Side-chain changes in a minibinder designed against a bS18 acetyltransferase

Target, the Desulfurobacterium [ribosomal protein bS18]-alanine N-acetyltransferase: MRSLLVREFREEDLSSILKIEEESFSDPWSEGSFLKEAELPFSRFLVAEEGGKVVGYLIAWVIGKTCDINKIAVLPSFRRRGVGKELLKKLLEVLKEEGVEEVFLEVRESNVPAIKLYESLGFRRIGLREGYYGNENALVFLKTF

Starting binder, 64 residues: MSKEDAAVIAKLLPHYKRAYLAYLNAGLLDKEKPKERMEAIFNRMKYVLGGDEELVEELIKEYV

The predicted pose of the binder on its target:
């Protein structure tokens, strides 16, 4: 069985990231948006790779001693195989080493699998933002180190 | 400012506003943490806008 590797984004990953976007979202980010993200010194842009194939990514921003997880996406055919968990575990390792103290994320109220995943990694619910997704509320989760 | 820069700024501004409201609502002894976060967000917006501190201030004034 090929192992899953989580590493930093490289420009050669871009075509794979765009494919994940097109398969995952009705309004995918542009190539320029991902390239801009890679330029930001406060961004943590991780990719998950299995057997040389990029199958997921995560983007988070570090601001002071706080991190906001902005985006996690996994190629639909690779969902529910632990890719999101490994992306998050690697991010949390990096953030702890950097001295980050708090990690926040928002998640759709209906996304029970993701909520259970975040709870398993030590995130706890701290609030709700009404209509954050337009047609649905967001739960706000926090992990402290 | 490019379309990509504007998108990053549009995401940073709500973080700034939340920190600002936390600063206003904090007691005198509790203002340091929200103030540090405001400054960190301000500096990130400044980086995105090529060091243009006055533009960052204008954008914050209009948003907040």
């Amino acid at each position: 069985m090929r192992s899953l590797l989580v590493r930093e984004f490289r420009e050669e990953d871009l075509s794979s990231i765009l494919k994940i976007e097109e398969e995952s979202f009705s309004d995918p980010w542009s190539e320029g948006s991902f390239l801009k993200e890679a330029e930001l010194p406060f961004s943590r842009f991780l990719v998950a790779e299995e057997g040389g194939k990029v199958v997921g990514y995560l983007i988070a921003w570090v601001i002071g001693k706080t991190c906001d997880i902005n985006k996690i996406a996994v190629l639909p055919s690779f969902r529910r195989r632990g890719v999101g968990k490994e992306l998050l575990k690697k991010l949390l390792e990096v953030l702890k080493e950097e001295g980050v103290e708090e990690v926040f994320l928002e998640v759709r109220e209906s996304n029970v699998p993701a909520i259970k995943l975040y709870e398993s990694l030590g995130f706890r619910r701290i609030g709700l933002r009404e209509g954050y997704y337009g047609n649905e509320n967001a739960l706000v989760f926090l992990k402290t180190f | 400012m490019s379309k990509e820069d504007a998108a990053v700024i549009a995401k940073l501004l709500p973080h700034y506003k939340r920190a600002y409201l936390a600063y206003l609502n904090a007691g005198l002894l509790d203002k340091e943490k929200p103030k540090e976060r405001m400054e960190a967000i301000f500096n990130r917006m400044k980086y995105v806008l090529g060091g243009d501190e006055e533009l960052v201030e204008e954008l914050i004034k209009e948003y907040v």

The target site combined strand residues (W61, I63, T66, D68, F104), a helix bearing G32 and K36, and loops that included L40, P41 and F42. Binder helix 1 ran from target K36 across W61 to D68, while helix 2 covered I63, F42 and P41. All structures and binding effects described here were computed, and however reasonable they seem, none was measured. Each trial mutated the baseline, the best binder up to that point.

The first trial, H15->L/R18->D in helix 1, gave a predicted gain and became the baseline. Leucine lay against target D68, as histidine had. Binder R18 had been near the like charge of target R129, whereas aspartate formed a salt bridge with it, and binder R37 gained a hydrogen bond to target T66. Relief of repulsion was a plausible cause, though the mutations were not separated.

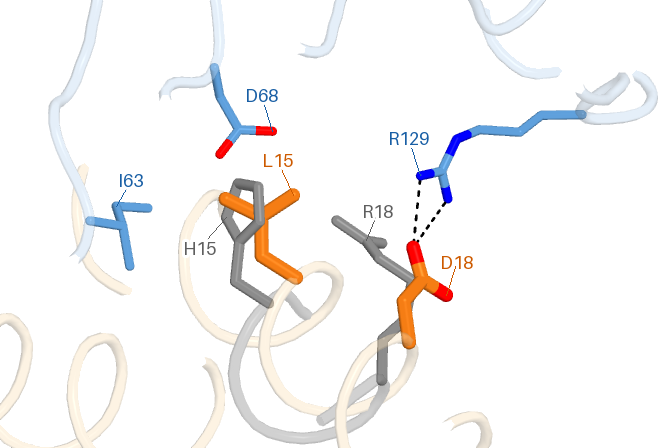
H15->L/R18->D near target I63, D68 and R129, with old side chains gray, new ones orange and target residues blue. Throughout, dashed lines are the polar contacts of just the one model drawn; the text counts only contacts that most of the models share.

D5->N/A40->Y was predicted to be strongly deleterious, and the complex could not be modelled reliably. Asparagine removed the charge with which binder D5 had paired with target K36, while tyrosine put a large ring where a methyl group had met target I63. Either could have been responsible.

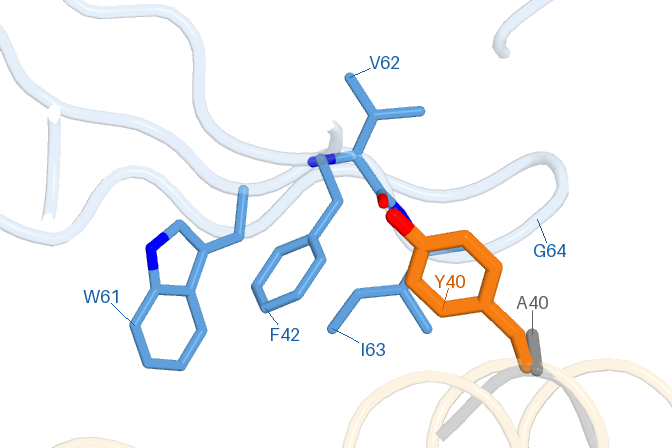
A40->Y near target F42, I63 and G64, with the variant overlaid on the earlier design's pose.

I41->M/Y47->W, both in helix 2, was far inferior by the score and left the binder's placement uncertain. The original residues had rested on target I63 and P41, respectively. Both replacements were hydrophobic, so their shape or bulk may have been the difficulty.

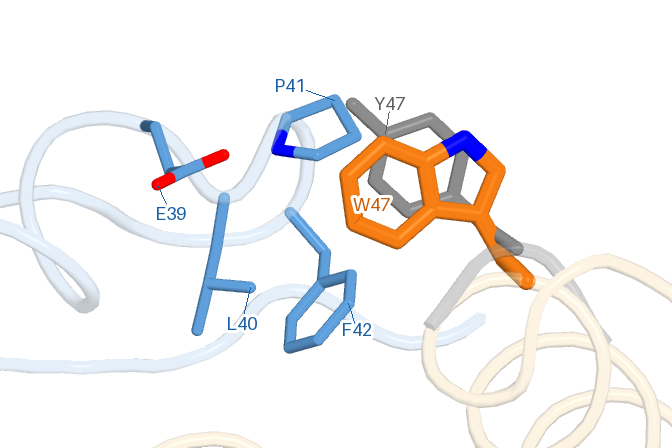
Y47->W beside target L40, P41 and F42.

With K11->R/L15->A, the design was expected to be a weaker binder. Arginine kept the lysine's contact with target W61, gave up N70, reached W29 and formed a salt bridge with target E37. Alanine lost the leucine's contact with target D68, and binder K33 switched from target E101 to E102. The new contacts perhaps failed to repay the shortening at position 15.

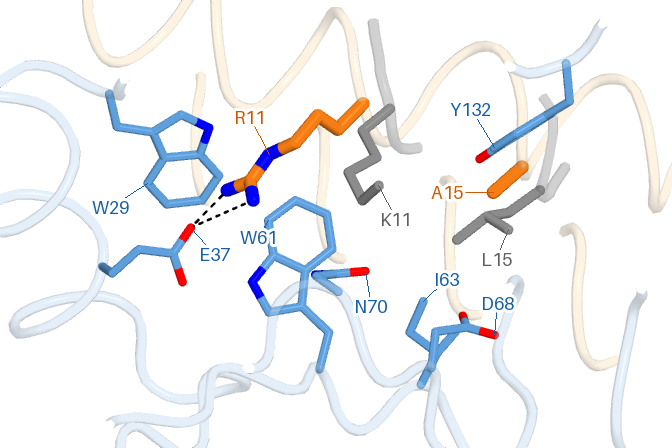
K11->R/L15->A among target W29, E37, W61 and D68.

L21->I/R37->Q brought a predicted loss. Binder position 21 had no lasting target contact in either form. In helix 2, glutamine traded the arginine's bonds to target T66 and D68 for side-chain and backbone contacts with I63. The lost salt bridge may have mattered in this baseline, as may the β-branched isoleucine within helix 1.

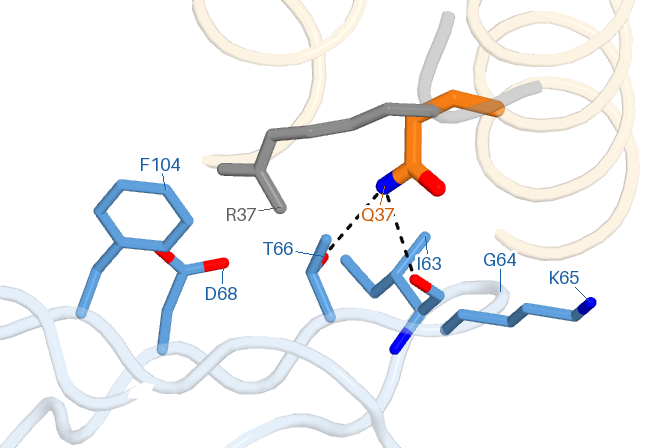
R37->Q near target I63, T66 and D68.

For E4->D/K11->E, the predicted loss was large, and no dependable binding mode emerged. Binder E4 had lain along target G32 and K36, and binder K11 against target W61 and N70. Aspartate shortened the first side chain, and glutamate reversed the charge of the second near an aromatic ring and acidic target residues, a possibly unfavorable setting.

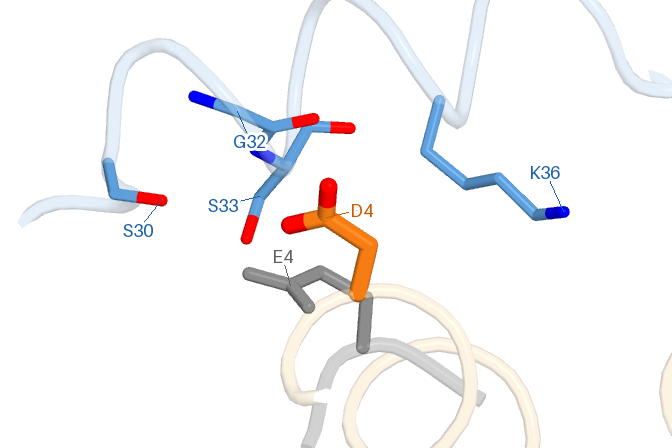
E4->D beside target G32, S33 and K36.

R37->I/Y47->K was expected to be a much weaker binder, again without a trustworthy docked structure. Isoleucine could not reproduce the arginine's polar bonds to target T66 and D68, and lysine took away the ring that had covered target P41. Their separate costs were unknown.

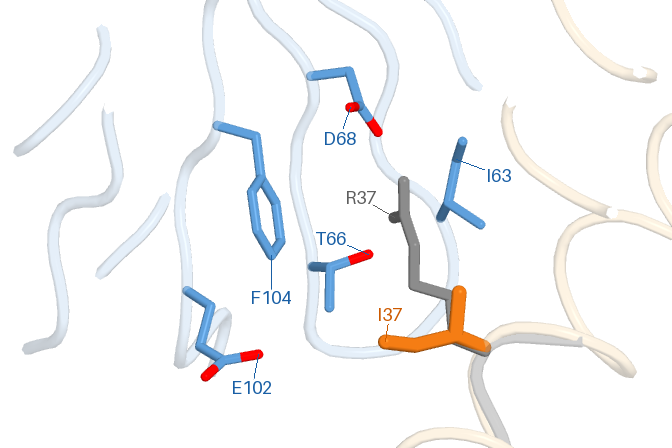
R37->I near target I63, T66 and D68, with the variant superimposed on the earlier design's pose.

V8->I/R37->A also scored far below the baseline and could not be placed with confidence. Alanine removed the same polar bonds, while isoleucine added a carbon where binder V8 had nestled among target K36, L40 and W61. Crowding there was one possible explanation.

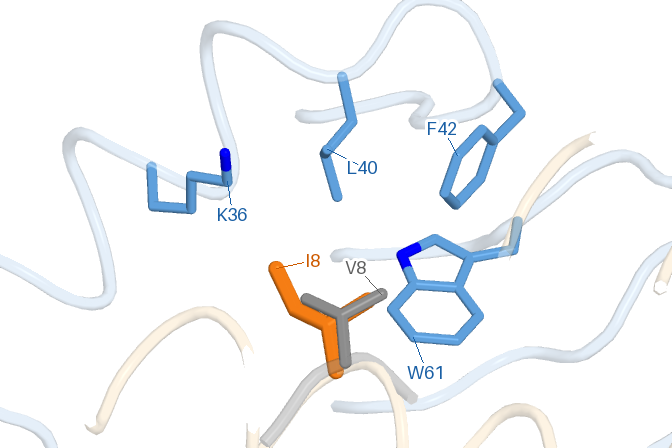
V8->I among target K36, L40, F42 and W61.

The single mutation R44->A in helix 2 was predicted to be highly beneficial and became the baseline. Alanine still touched target F42 and I63, although the arginine's hydrogen bond to the backbone of target V62 disappeared and binder I41 largely withdrew from target I63. Lost contacts could not explain a gain. A small, helix-favoring residue probably suited this hydrophobic patch better than a long, charged one.

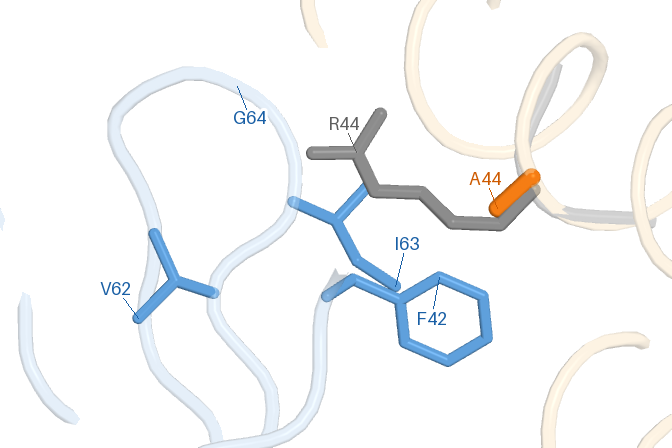
R44->A against target F42, V62 and I63.

R37->E was predicted to be neutral and was not retained. In the new baseline, arginine merely leaned on target T66, without its earlier salt bridge. Glutamate hydrogen-bonded to T66 and to the backbone of target K65, and binder I41 returned to target I63, yet these additions brought no clear advantage.

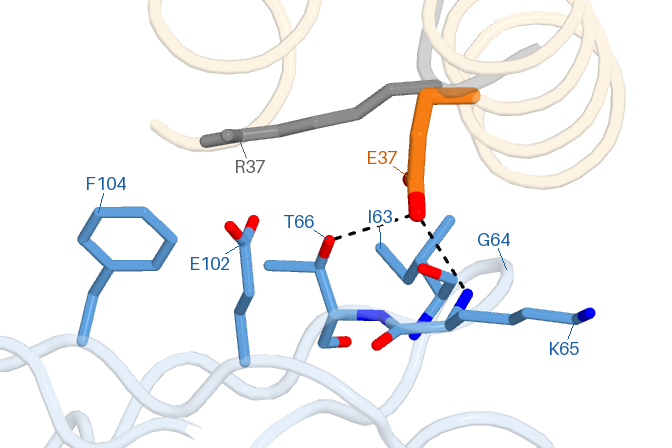
R37->E near target I63, K65 and T66.

K11->Y was inferior by the score. Tyrosine contacted target W61 just as lysine had, so the contacts offered no explanation. Lysine's flexible chain and positive charge may have suited the tryptophan better than a second ring did.

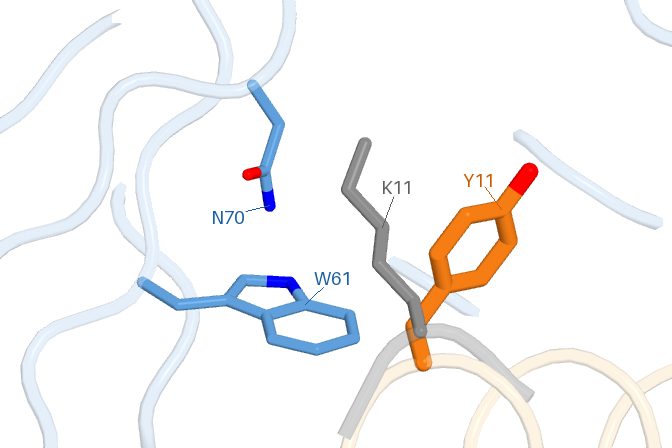
K11->Y beside target W61 and N70.

A predicted loss followed E4->M/I41->G. Methionine preserved the contacts with target G32 and K36 but lacked a charge to complement the lysine. Glycine, like isoleucine, only grazed target I63. Binder L12 gained target F42, while binder A44 lost target I63, possibly because glycine loosened helix 2.

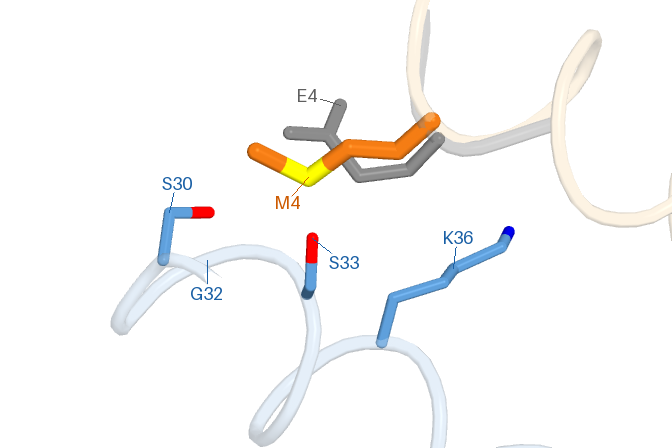
E4->M near target G32, S33 and K36.

L12->I/Y47->T left the score about unchanged, and the baseline was kept. Isoleucine maintained contact with target W61, threonine did so with target P41, and binder I41 settled against target I63. An aromatic ring at binder position 47 thus appeared dispensable in this combination.

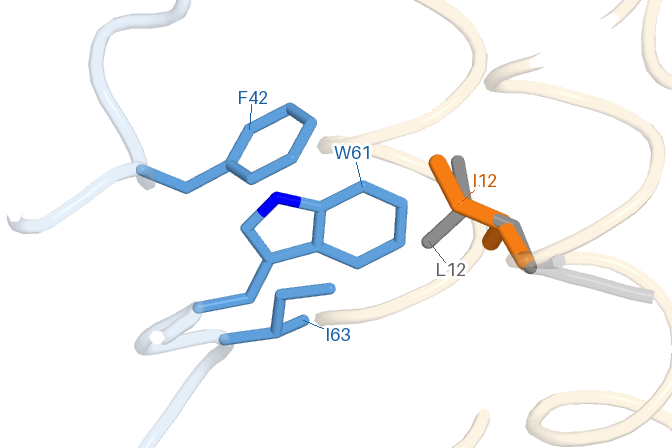
L12->I among target F42, W61 and I63.

V8->Q alone produced a large predicted loss. Glutamine met the same target residues as valine, namely K36, L40 and W61. The likely cost lay in fitting a longer, polar side chain into a largely nonpolar niche.

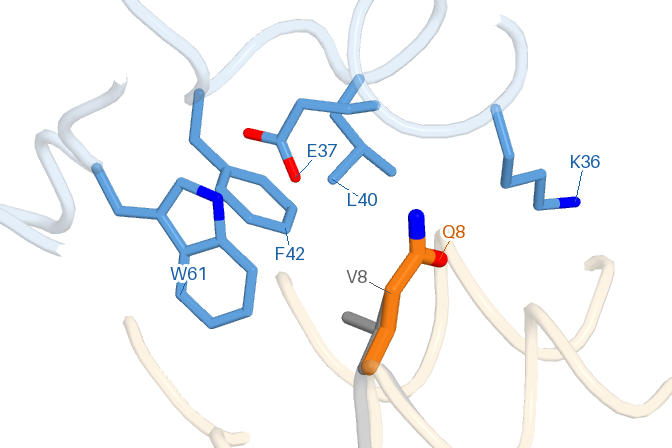
V8->Q among target K36, L40 and W61.

K11->L/A40->V was expected to bind much more weakly. Leucine stayed on target W61 but carried no charge, and valine extended the alanine's contact with target I63 to G64. As with the earlier tyrosine, extra bulk at binder position 40 may have hindered close approach, though neither was tested alone.

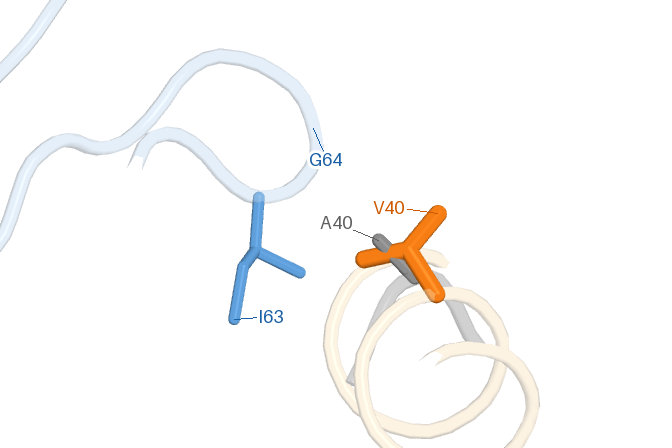
A40->V against target I63 and G64.

E4->Y/V8->N was predicted to be markedly deleterious. Tyrosine left target G32, kept K36, spread onto W29 and S33, and hydrogen-bonded to the side chain and backbone of target E37. Binder Y47 also gained target L40. Asparagine, however, retained only W61 of the valine's three target partners, consistent with a polar residue fitting poorly at position 8.

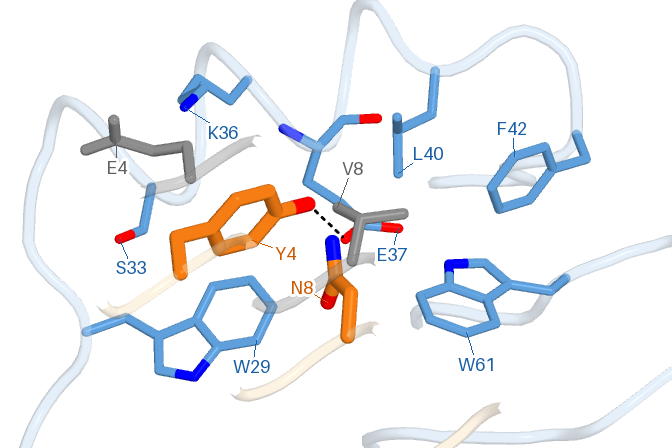
E4->Y/V8->N near target W29, K36, E37, L40 and W61.

D18->R/R37->E was superior by the score and was adopted. The restored R18 replaced the aspartate's salt bridge to target R129 with one to target D68, and lay against target F104. Binder E37 again bonded to target T66 and the K65 backbone, while binder L12 and I41 gained target F42 and I63, respectively. Because R37->E alone had been neutral, arginine at position 18 appeared to supply the gain, perhaps because removing R37 let it approach D68.

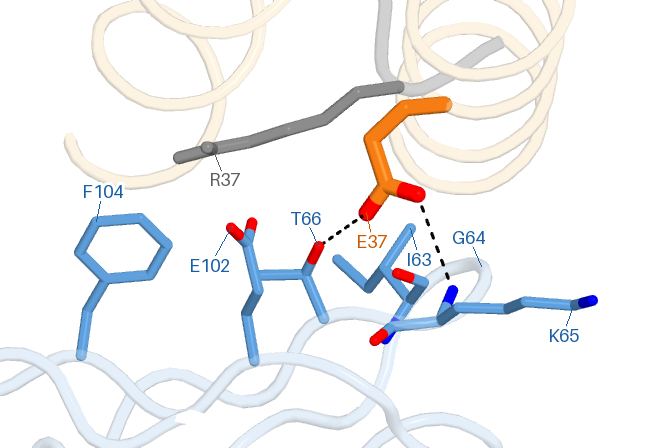
R37->E beside target K65, T66 and F104.

This last design was the best overall. It carried H15->L/R37->E/R44->A, had a confidently modelled interface, and was expected to be a much stronger binder than the starting design.

Final binder: MSKEDAAVIAKLLPLYKRAYLAYLNAGLLDKEKPKEEMEAIFNAMKYVLGGDEELVEELIKEYV

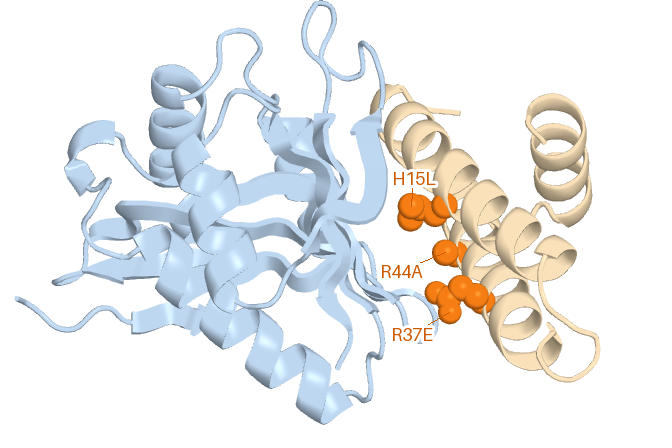
The final complex, with the target pale blue, the binder pale orange and side chains differing from the start as orange spheres.

Overall, the predictions favored a close, largely nonpolar fit over target L40, F42, W61 and I63. The clearest preferences were for compact valine at binder position 8, alanine over arginine at 44, and lysine over tyrosine at 11. Paired mutations gave more tentative support to leucine at 15 and alanine at 40, while positions 12 and 47 tolerated isoleucine and threonine together. Around this core, the favored design set binder E4 and D5 by target K36, binder K33 by target E101, and binder R18 by target D68 and F104, with binder E37 bonding to target K65 and T66. The predictions argued against polar residues at 8, a long charged chain at 44 and probably added bulk at 40, and extra contacts alone did not reliably improve a design.